Q: How does a small protein hold on to a site where greasy strands lie among loops rich in arginine and proline? The target is a bacterial Peptidase S24/S26A/S26B/S26C domain-containing protein: MAGRATAGRTSGHRRKVGLAVVRGESMEPTLSEGDRLLVSYGAMVRPGQVVVARFPDDTLVIKRAGERRGPRWWLVGDNPGASTDSRHRGAIAPDDVLGVARVRLWPRPRLL

The starting design is a 63-residue minibinder: MSPEEREEYFKLVEKIVGILKDFVPEHPEFIRAMRKGFEGEVDNPEGFKKFLGSLKRLMFDAN

Co-folded model of the target and the binder:
């Protein structure tokens, strides 16, 4: 079912691209409300990358991948005062780290 | 946009296209469309915003 998490690398025909719209302030100053990001689903996650993840309440979030805790990822927002993240919810299962955001597309293109 | 800013912008576009080729090589038409969109933004940023909006089936909100 969620095999991409076990390999730590996903490739081939299962990778997809999507667009995320940033909501809230949890990633300021890196990302602001309304920023549009290109997300590579199925990409291998590395520490320091910005990711899209599903939190335990089924909310899709944008956070920065930190250290691994066993097989799980510690995910934190860049704006600690405005972020509910792993400091509150714990480390996130690899199957719930859905993709990597490498590029903000709008309002100005930027590598993340 | 100054000539220097234009040159730096096109360098950024090449880096973005490289990232796209690395992660979604199976979608060359999408990569070409994105390159054209970025190159057109230099002269028409509202057109680029509309281009991104036309990809709405790929869009989602995330906190």
């Amino acid at each position: 079912m969620a095999g991409r998490a076990t390999a730590g690398r996903t490739s081939g025909h299962r990778r997809k691209v999507g667009l995320a719209v940033v909501r809230g302030e949890s990633m300021e100053p890196t990302l602001s409300e309304g920023d549009r990001l290109l997300v590579s689903y199925g990409a291998m996650v590395r520490p320091g990358q910005v990711v899209v993840a599903r939190f335990p309440d089924d909310t899709l979030v944008i956070k920065r991948a930190g250290e691994r805790r066993g097989p799980r990822w510690w995910l934190v927002g860049d704006n600690p005062g405005a972020s509910t993240d792993s400091r509150h919810r714990g480390a996130i299962a690899p199957d719930d780290v859905l993709g990597v955001a490498r590029v903000r597309l709008w309002p100005r293109p930027r590598l993340l | 946009m100054s000539p220097e800013e234009r040159e730096e912008y096109f360098k950024l576009v090449e880096k973005i296209v490289g990232i796209l080729k690395d992660f979604v090589p199976e979608h060359p038409e999408f990569i070409r469309a994105m390159r054209k969109g970025f190159e057109g933004e230099v002269d028409n940023p509202e057109g680029f915003k509309k281009f991104l909006g036309s990809l709405k089936r790929l869009m989602f909100d995330a906190n």

A: Such a surface mixes nonpolar side chains, backbone hydrogen-bonding groups and positive charges, and covering any polar group costs it its contact with water. Every structure and binding effect here comes from computational prediction, not measurement. Each variant changes the binder and is compared with the reference, the best design so far.

Q: Does Leu12Ala, in the first helix, impair binding?

A: Yes, predicted binding is impaired. Leu12 rests against target Pro109 and Leu111, and with alanine the binder cannot be placed reliably. A methyl group is probably too short to reach this nonpolar patch.

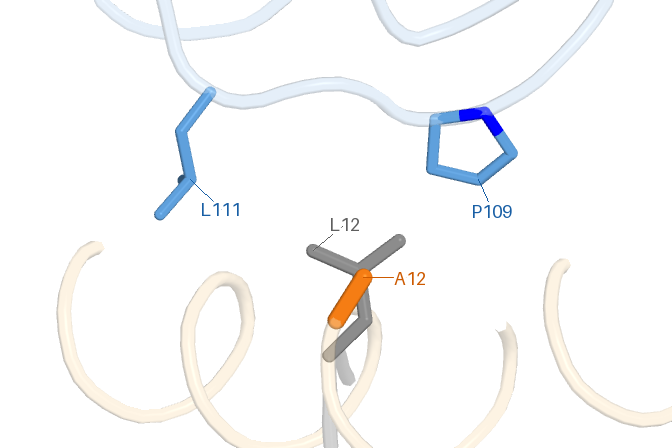
Leu12Ala beside target Pro109 and Leu111, with the old side chain gray, the new one orange and target residues blue. Only one of the repeated predictions is pictured each time, with dashes for its possible hydrogen bonds; the discussion ignores those that don't recur across predictions.

Q: Does the loop change Glu26Leu weaken or strengthen the grip?

A: It weakens the modelled grip. Glu26 only grazes target Arg15, yet the variant has no dependable binding position. Losing a negative charge near a basic loop may matter, though that faint contact explains little.

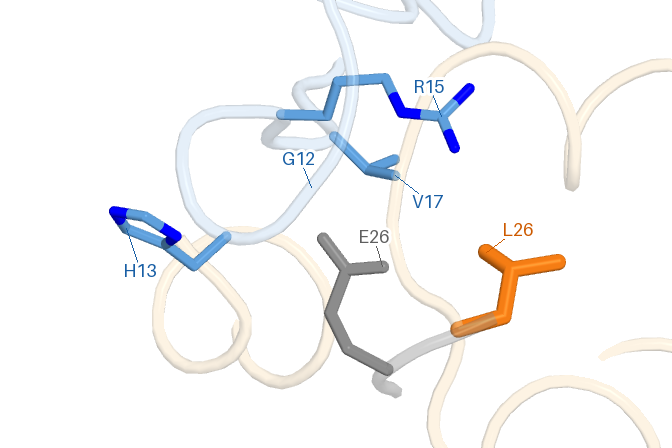
Glu26Leu laid onto the reference pose, near target Gly12, His13, Arg15 and Val17.

Q: Does Asp22Leu+Leu55Ile retain, exceed or fall short of the reference's binding?

A: It is predicted to fall short. Asp22, in the first helix, has a backbone hydrogen bond with target Arg15, and loop residue Leu55 lies against target Leu19. The variant's placement is uncertain, and either change could be responsible.

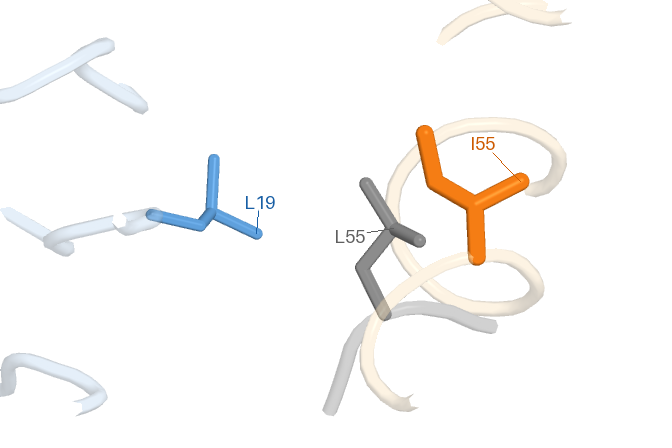
Leu55Ile beside target Leu19.

Q: How does Phe30Ile, in the second helix, compare in affinity?

A: It closely matches the reference in predicted affinity and is not kept. The ring touches target Val17 and Leu38, while isoleucine makes no lasting contact, suggesting that this packing is dispensable.

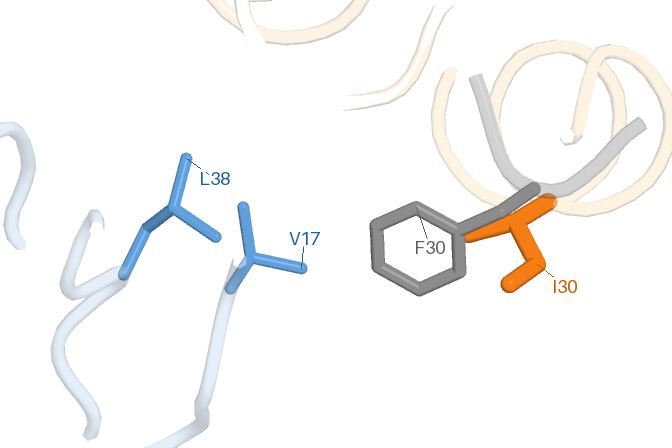
Phe30Ile with target Val17 and Leu38.

Q: Does Phe48Val+Phe60Asp impair binding?

A: Yes, computed binding suffers, and no clear pose emerges. Phe48, in the third helix, only brushes target Leu105. Phe60, on the binder's strand, pairs its backbone with target Leu19 and Val21 and nestles among target Leu19, Ala20, Tyr41, Val52 and Leu60. A charge in that greasy pocket is the likelier cause, though the changes are not separated.

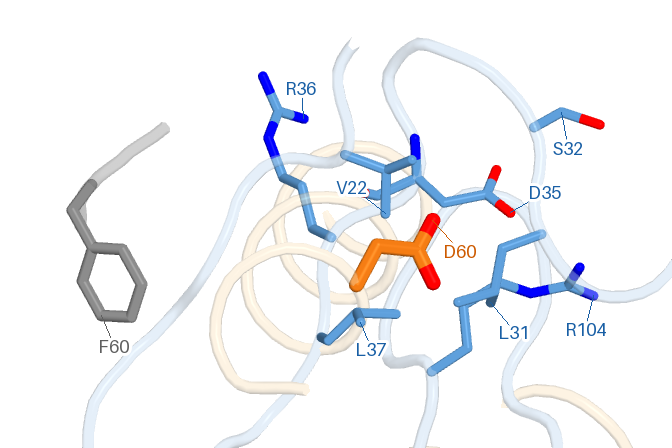
Phe60Asp laid onto the reference pose, with target Val22, Leu31, Ser32, Asp35, Arg36, Leu37 and Arg104.

Q: Does Lys15Val+Phe23Leu, both in the first helix, loosen or tighten the grip?

A: It tightens the predicted grip greatly and becomes the reference. Val15 touches target Leu111, as lysine does. Leu23 keeps the ring's contact with target Ser40 and trades target Ala43 for Val17, while binder Glu26 gains a salt bridge to target Lys16. Compact nonpolar side chains may seat the helix better, but neither change can claim the credit alone.

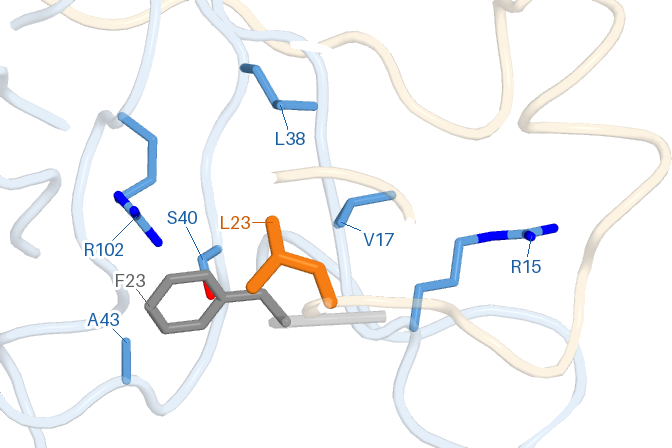
Phe23Leu among target Arg15, Val17, Leu38, Ser40, Ala43 and Arg102.

Q: Does Lys49Ala+Phe60Ile retain, exceed or fall short of this reference's binding?

A: It falls far short in the prediction. In the third helix, Ala49 still touches target Trp106, but replaces lysine's packing and charge repulsion at target Arg36 with a backbone hydrogen bond. Ile60 preserves the strand pairing but loses side-chain contacts, including target Tyr41 and Val52. Thinner packing may be the cause, though it cannot be pinned on either position.

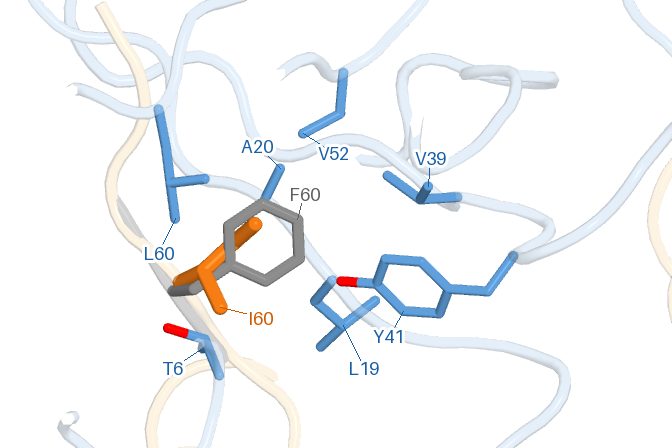
Phe60Ile with target Leu19, Ala20, Tyr41, Val52 and Leu60.

Q: How does Asp61Gln+Ala62Trp, on the strand, compare with the reference?

A: Its expected affinity is much lower. Asp61's salt bridge to target Arg23 disappears, as do Ala62's backbone bonds to target Val21 and Arg23 and its fit against target Leu60, Val61 and Ile62. The binder shifts, leaving Gln61 grazing target Thr10 and Trp62 without a stable partner. Tryptophan may be too bulky here, though the lost charge could also count.

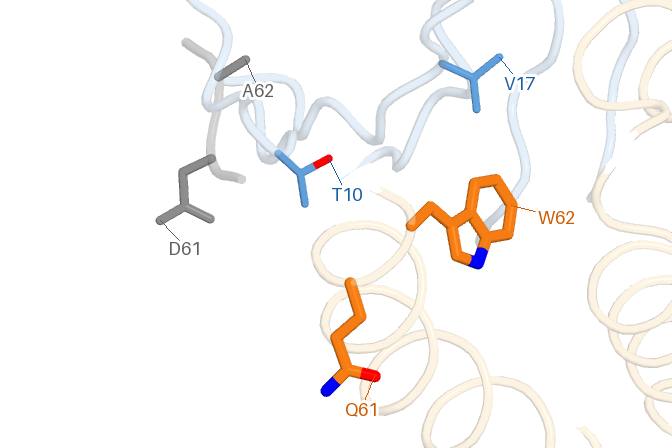
Asp61Gln+Ala62Trp near target Thr10 and Val17, with the old binder laid onto the new pose.

Q: Is binding impaired by Lys49His+Leu58Met?

A: Yes, according to the prediction. His49 stays on target Trp106 but leaves Arg36, and binder Pro45 loses its backbone hydrogen bond to that tryptophan. In the loop, Met58 keeps leucine's contacts with target Arg15 and Leu19 and adds Val17 and Gly18. These mixed effects give no clear explanation.

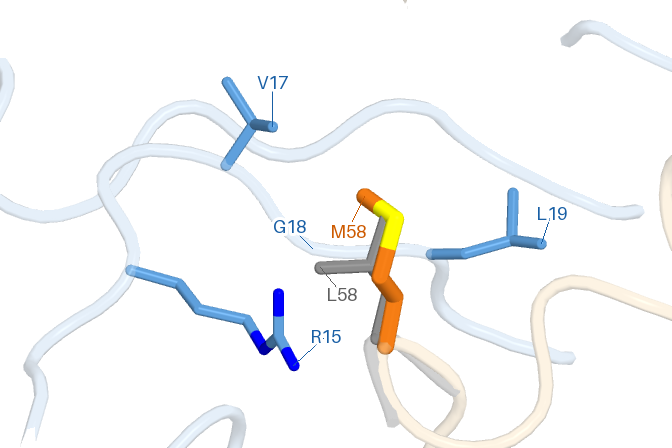
Leu58Met along target Arg15, Val17, Gly18 and Leu19.

Q: Does Leu52Ala+Arg57Val weaken or strengthen the grip?

A: It weakens the computed grip severely. Leu52 reaches from the third helix to target Leu19, Arg36, Leu105 and Trp106, whereas alanine scarcely meets Leu19. In the loop, Val57 exchanges arginine's contacts with target Ser11 and Arg15 for Gly18 and Leu19. A gap left by leucine is a plausible cause, but valine may contribute.

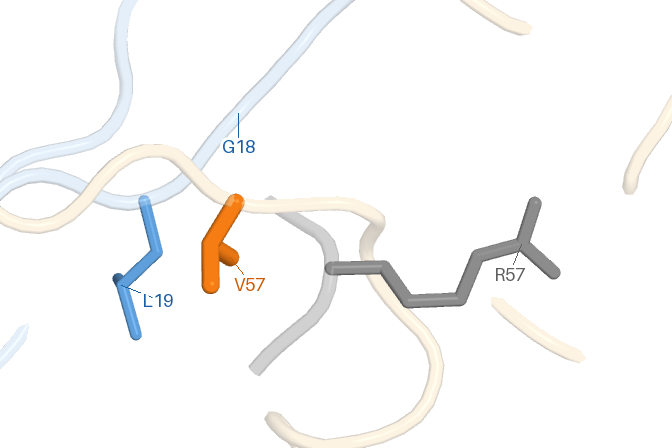
Arg57Val near target Gly18 and Leu19, with the old binder laid onto the new pose.

Q: Does Leu12Tyr match, exceed or fall short of the reference?

A: Its predicted binding falls far short. Leucine's fit against target Pro109 and Leu111 gives way to an uncertain pose. Since alanine also does poorly, this spot seems to need a medium-sized nonpolar side chain.

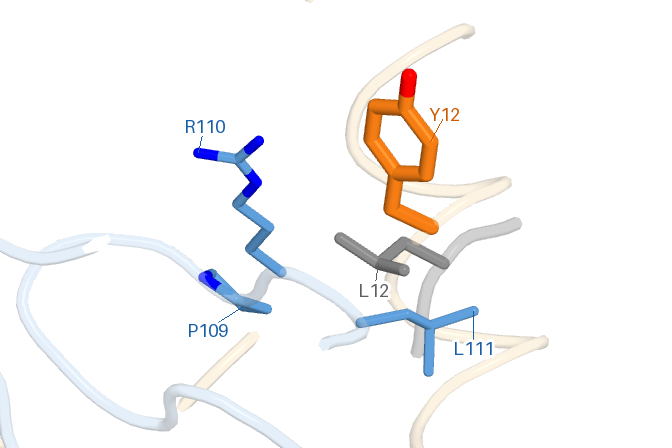
Leu12Tyr beside target Pro109, Arg110 and Leu111.

Q: How does Glu41Trp, in the second helix, compare in affinity?

A: It far outperforms the reference in modelled affinity and takes its place. Glutamate hardly reaches target Pro107 and Pro109. Tryptophan hydrogen-bonds to the backbone of target Pro107 and lies against Arg108 and Pro109. Its indole probably suits this loop by offering both a broad flat face and a hydrogen-bond donor.

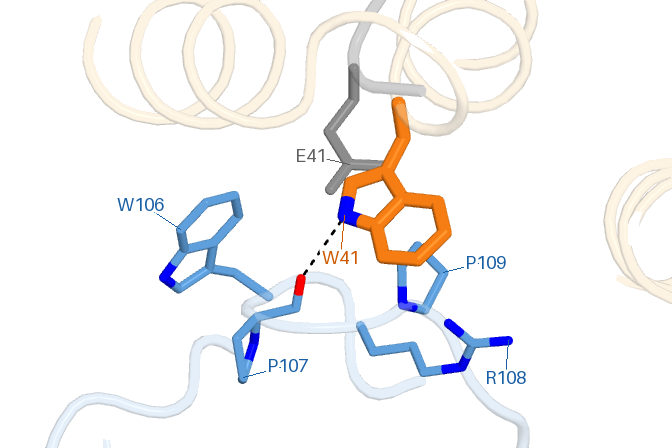
Glu41Trp with target Trp106, Pro107, Arg108 and Pro109.

Q: Does Phe38Asp+Trp41Val, in that same helix, impair binding?

A: Yes, predicted binding is badly impaired. Phe38 covers target Leu105 and Pro109, next to Trp41's hold on the loop, and neither replacement stays in contact with the target. Removing both rings probably uncovers this patch, though their separate shares are unknown.

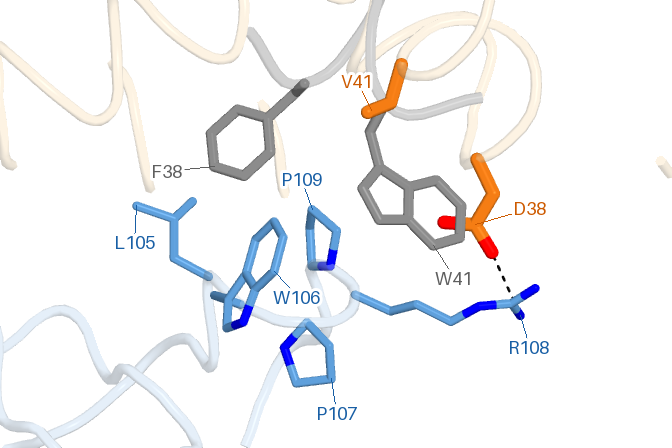
Phe38Asp+Trp41Val beside target Leu105 through Pro109.

Q: Does Glu26Asp loosen or tighten the grip?

A: Neither; the expected grip is essentially unchanged, and glutamate stays. The shorter aspartate loses the salt bridge to target Lys16. Given the poorer result with leucine, a negative or polar side chain may matter more than that particular pairing.

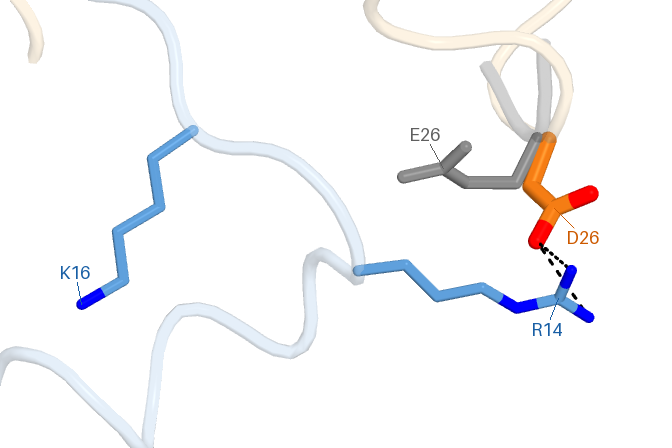
Glu26Asp near target Arg14 and Lys16.

Q: Does Leu55Gly retain, exceed or fall short of the reference's binding?

A: It is computed to fall far short. Leu55 touches target Leu19 only lightly in this reference, and glycine makes no consistent contact. So small a loss hardly explains the result; glycine may also slacken the loop leading into the binder's strand.

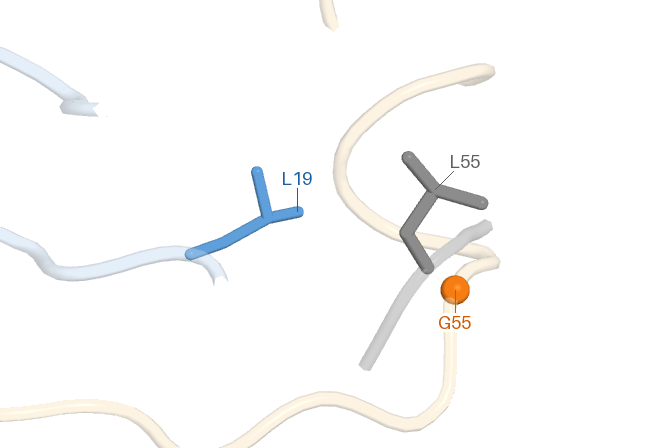
Leu55Gly beside target Leu19.

Q: How does Phe60Leu+Asn63Tyr compare with the reference?

A: Its predicted affinity is lower. Binder Leu60 keeps the backbone pairing, but of the ring's packing partners only the target's own Leu60 remains. At the binder's tip, Tyr63 adds contact with target Arg23 and a backbone hydrogen bond with target Lys63. The emptier pocket may outweigh these gains, or tyrosine may carry its own cost.

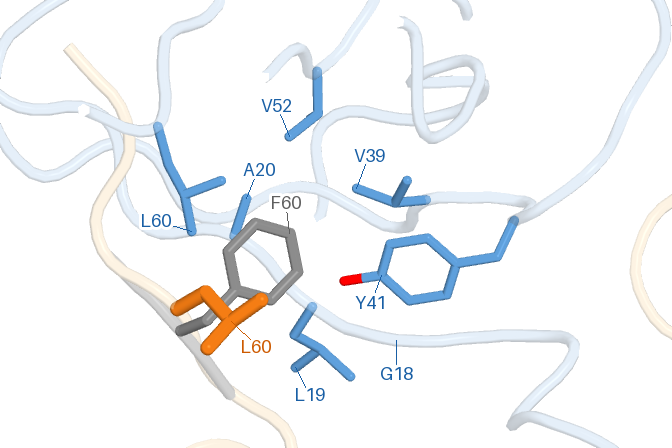
Phe60Leu among target Gly18, Leu19, Ala20, Val39, Tyr41, Val52 and Leu60.

Q: Does Phe60Ile+Asn63Gln impair binding?

A: No, modelled binding is left intact, and the reference stands. Ile60 keeps the strand pairing with reduced packing, against target Ala20 and Leu60, while Gln63 repeats asparagine's contacts with target Ser26, Thr59 and Leu60. The ring is thus replaceable in this setting, hinting that the large loss with Lys49Ala+Phe60Ile involves position 49 or the different background.

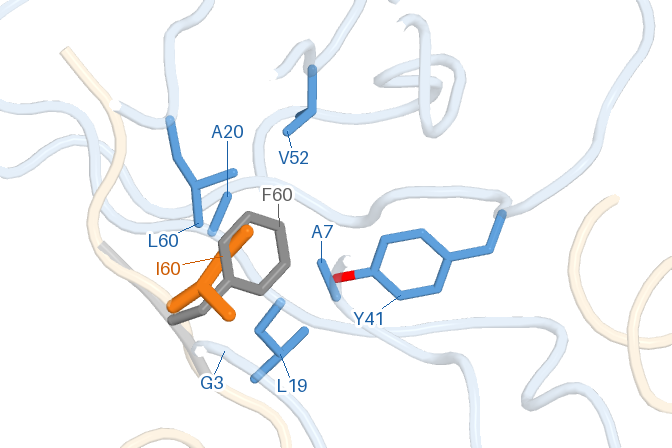
Phe60Ile with target Leu19, Ala20, Tyr41, Val52 and Leu60.

Q: Does Met59Leu, on the strand, weaken or strengthen the grip?

A: It weakens the predicted grip. Both side chains lean on target Leu19, so the contacts offer little explanation. Unbranched methionine may adapt better to that surface.

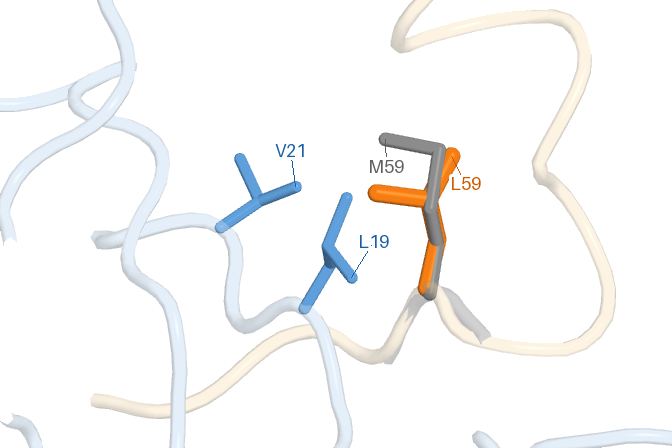
Met59Leu beside target Leu19 and Val21.

Q: Does Gly53Asp+Arg57Asp retain, exceed or fall short of the reference's binding?

A: It exceeds it in the prediction and becomes the reference. Gly53, in the third helix, scarcely meets target Arg36, whereas Asp53 forms a salt bridge with it. Arg57 sits near the like charge of target Arg15, and Asp57 turns that repulsion into another salt bridge. Matching charges probably explains the gain, though neither change is isolated.

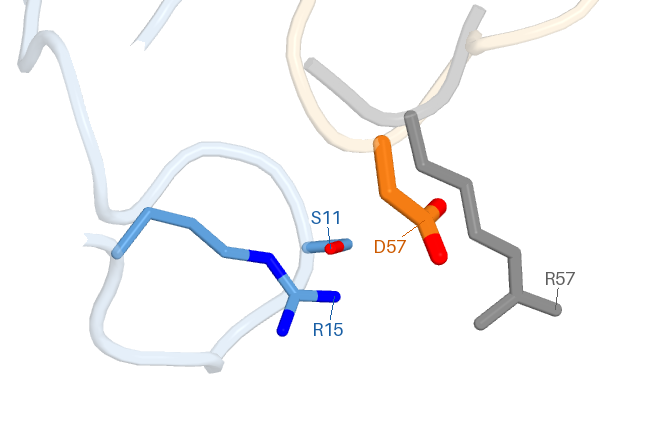
Arg57Asp with target Ser11 and Arg15.

Q: Which design comes out best overall?

A: The one carrying Lys15Val+Phe23Leu+Glu41Trp+Gly53Asp+Arg57Asp, which has a confidently modelled interface and is predicted to bind far better than the start: MSPEEREEYFKLVEVIVGILKDLVPEHPEFIRAMRKGFEGWVDNPEGFKKFLDSLKDLMFDAN

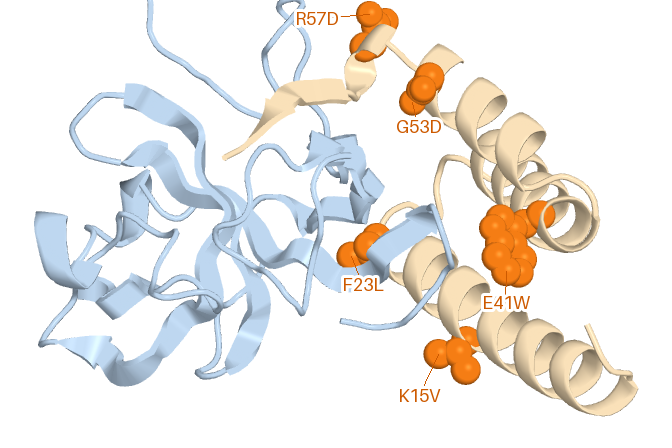
The whole final complex, with the target pale blue, the binder pale orange and side chains that differ from the start as orange spheres.

Q: What does this target want from a binder?

A: The predictions favor a strand that pairs with the backbone of target Leu19, Val21 and Arg23. On the binder, that means Met59, a nonpolar residue at 60, most dependably phenylalanine, an acid at 61 and a small side chain at 62.

They also favor helices that cover the target's nonpolar stretch from Leu105 to Leu111, using leucines at binder positions 12 and 52, phenylalanine at 38 and, with the clearest individual support, tryptophan at 41. Compact Val15 and Leu23 help as a pair, as do acids at 53 and 57 facing target Arg36 and Arg15.

On the binder, they argue against shrinking or enlarging Leu12, leucine at 26 or 59, and glycine at 55. Less certainly, because the evidence comes from paired changes, they disfavor charge at 38 or 60, bulk at 62 and replacing Lys49.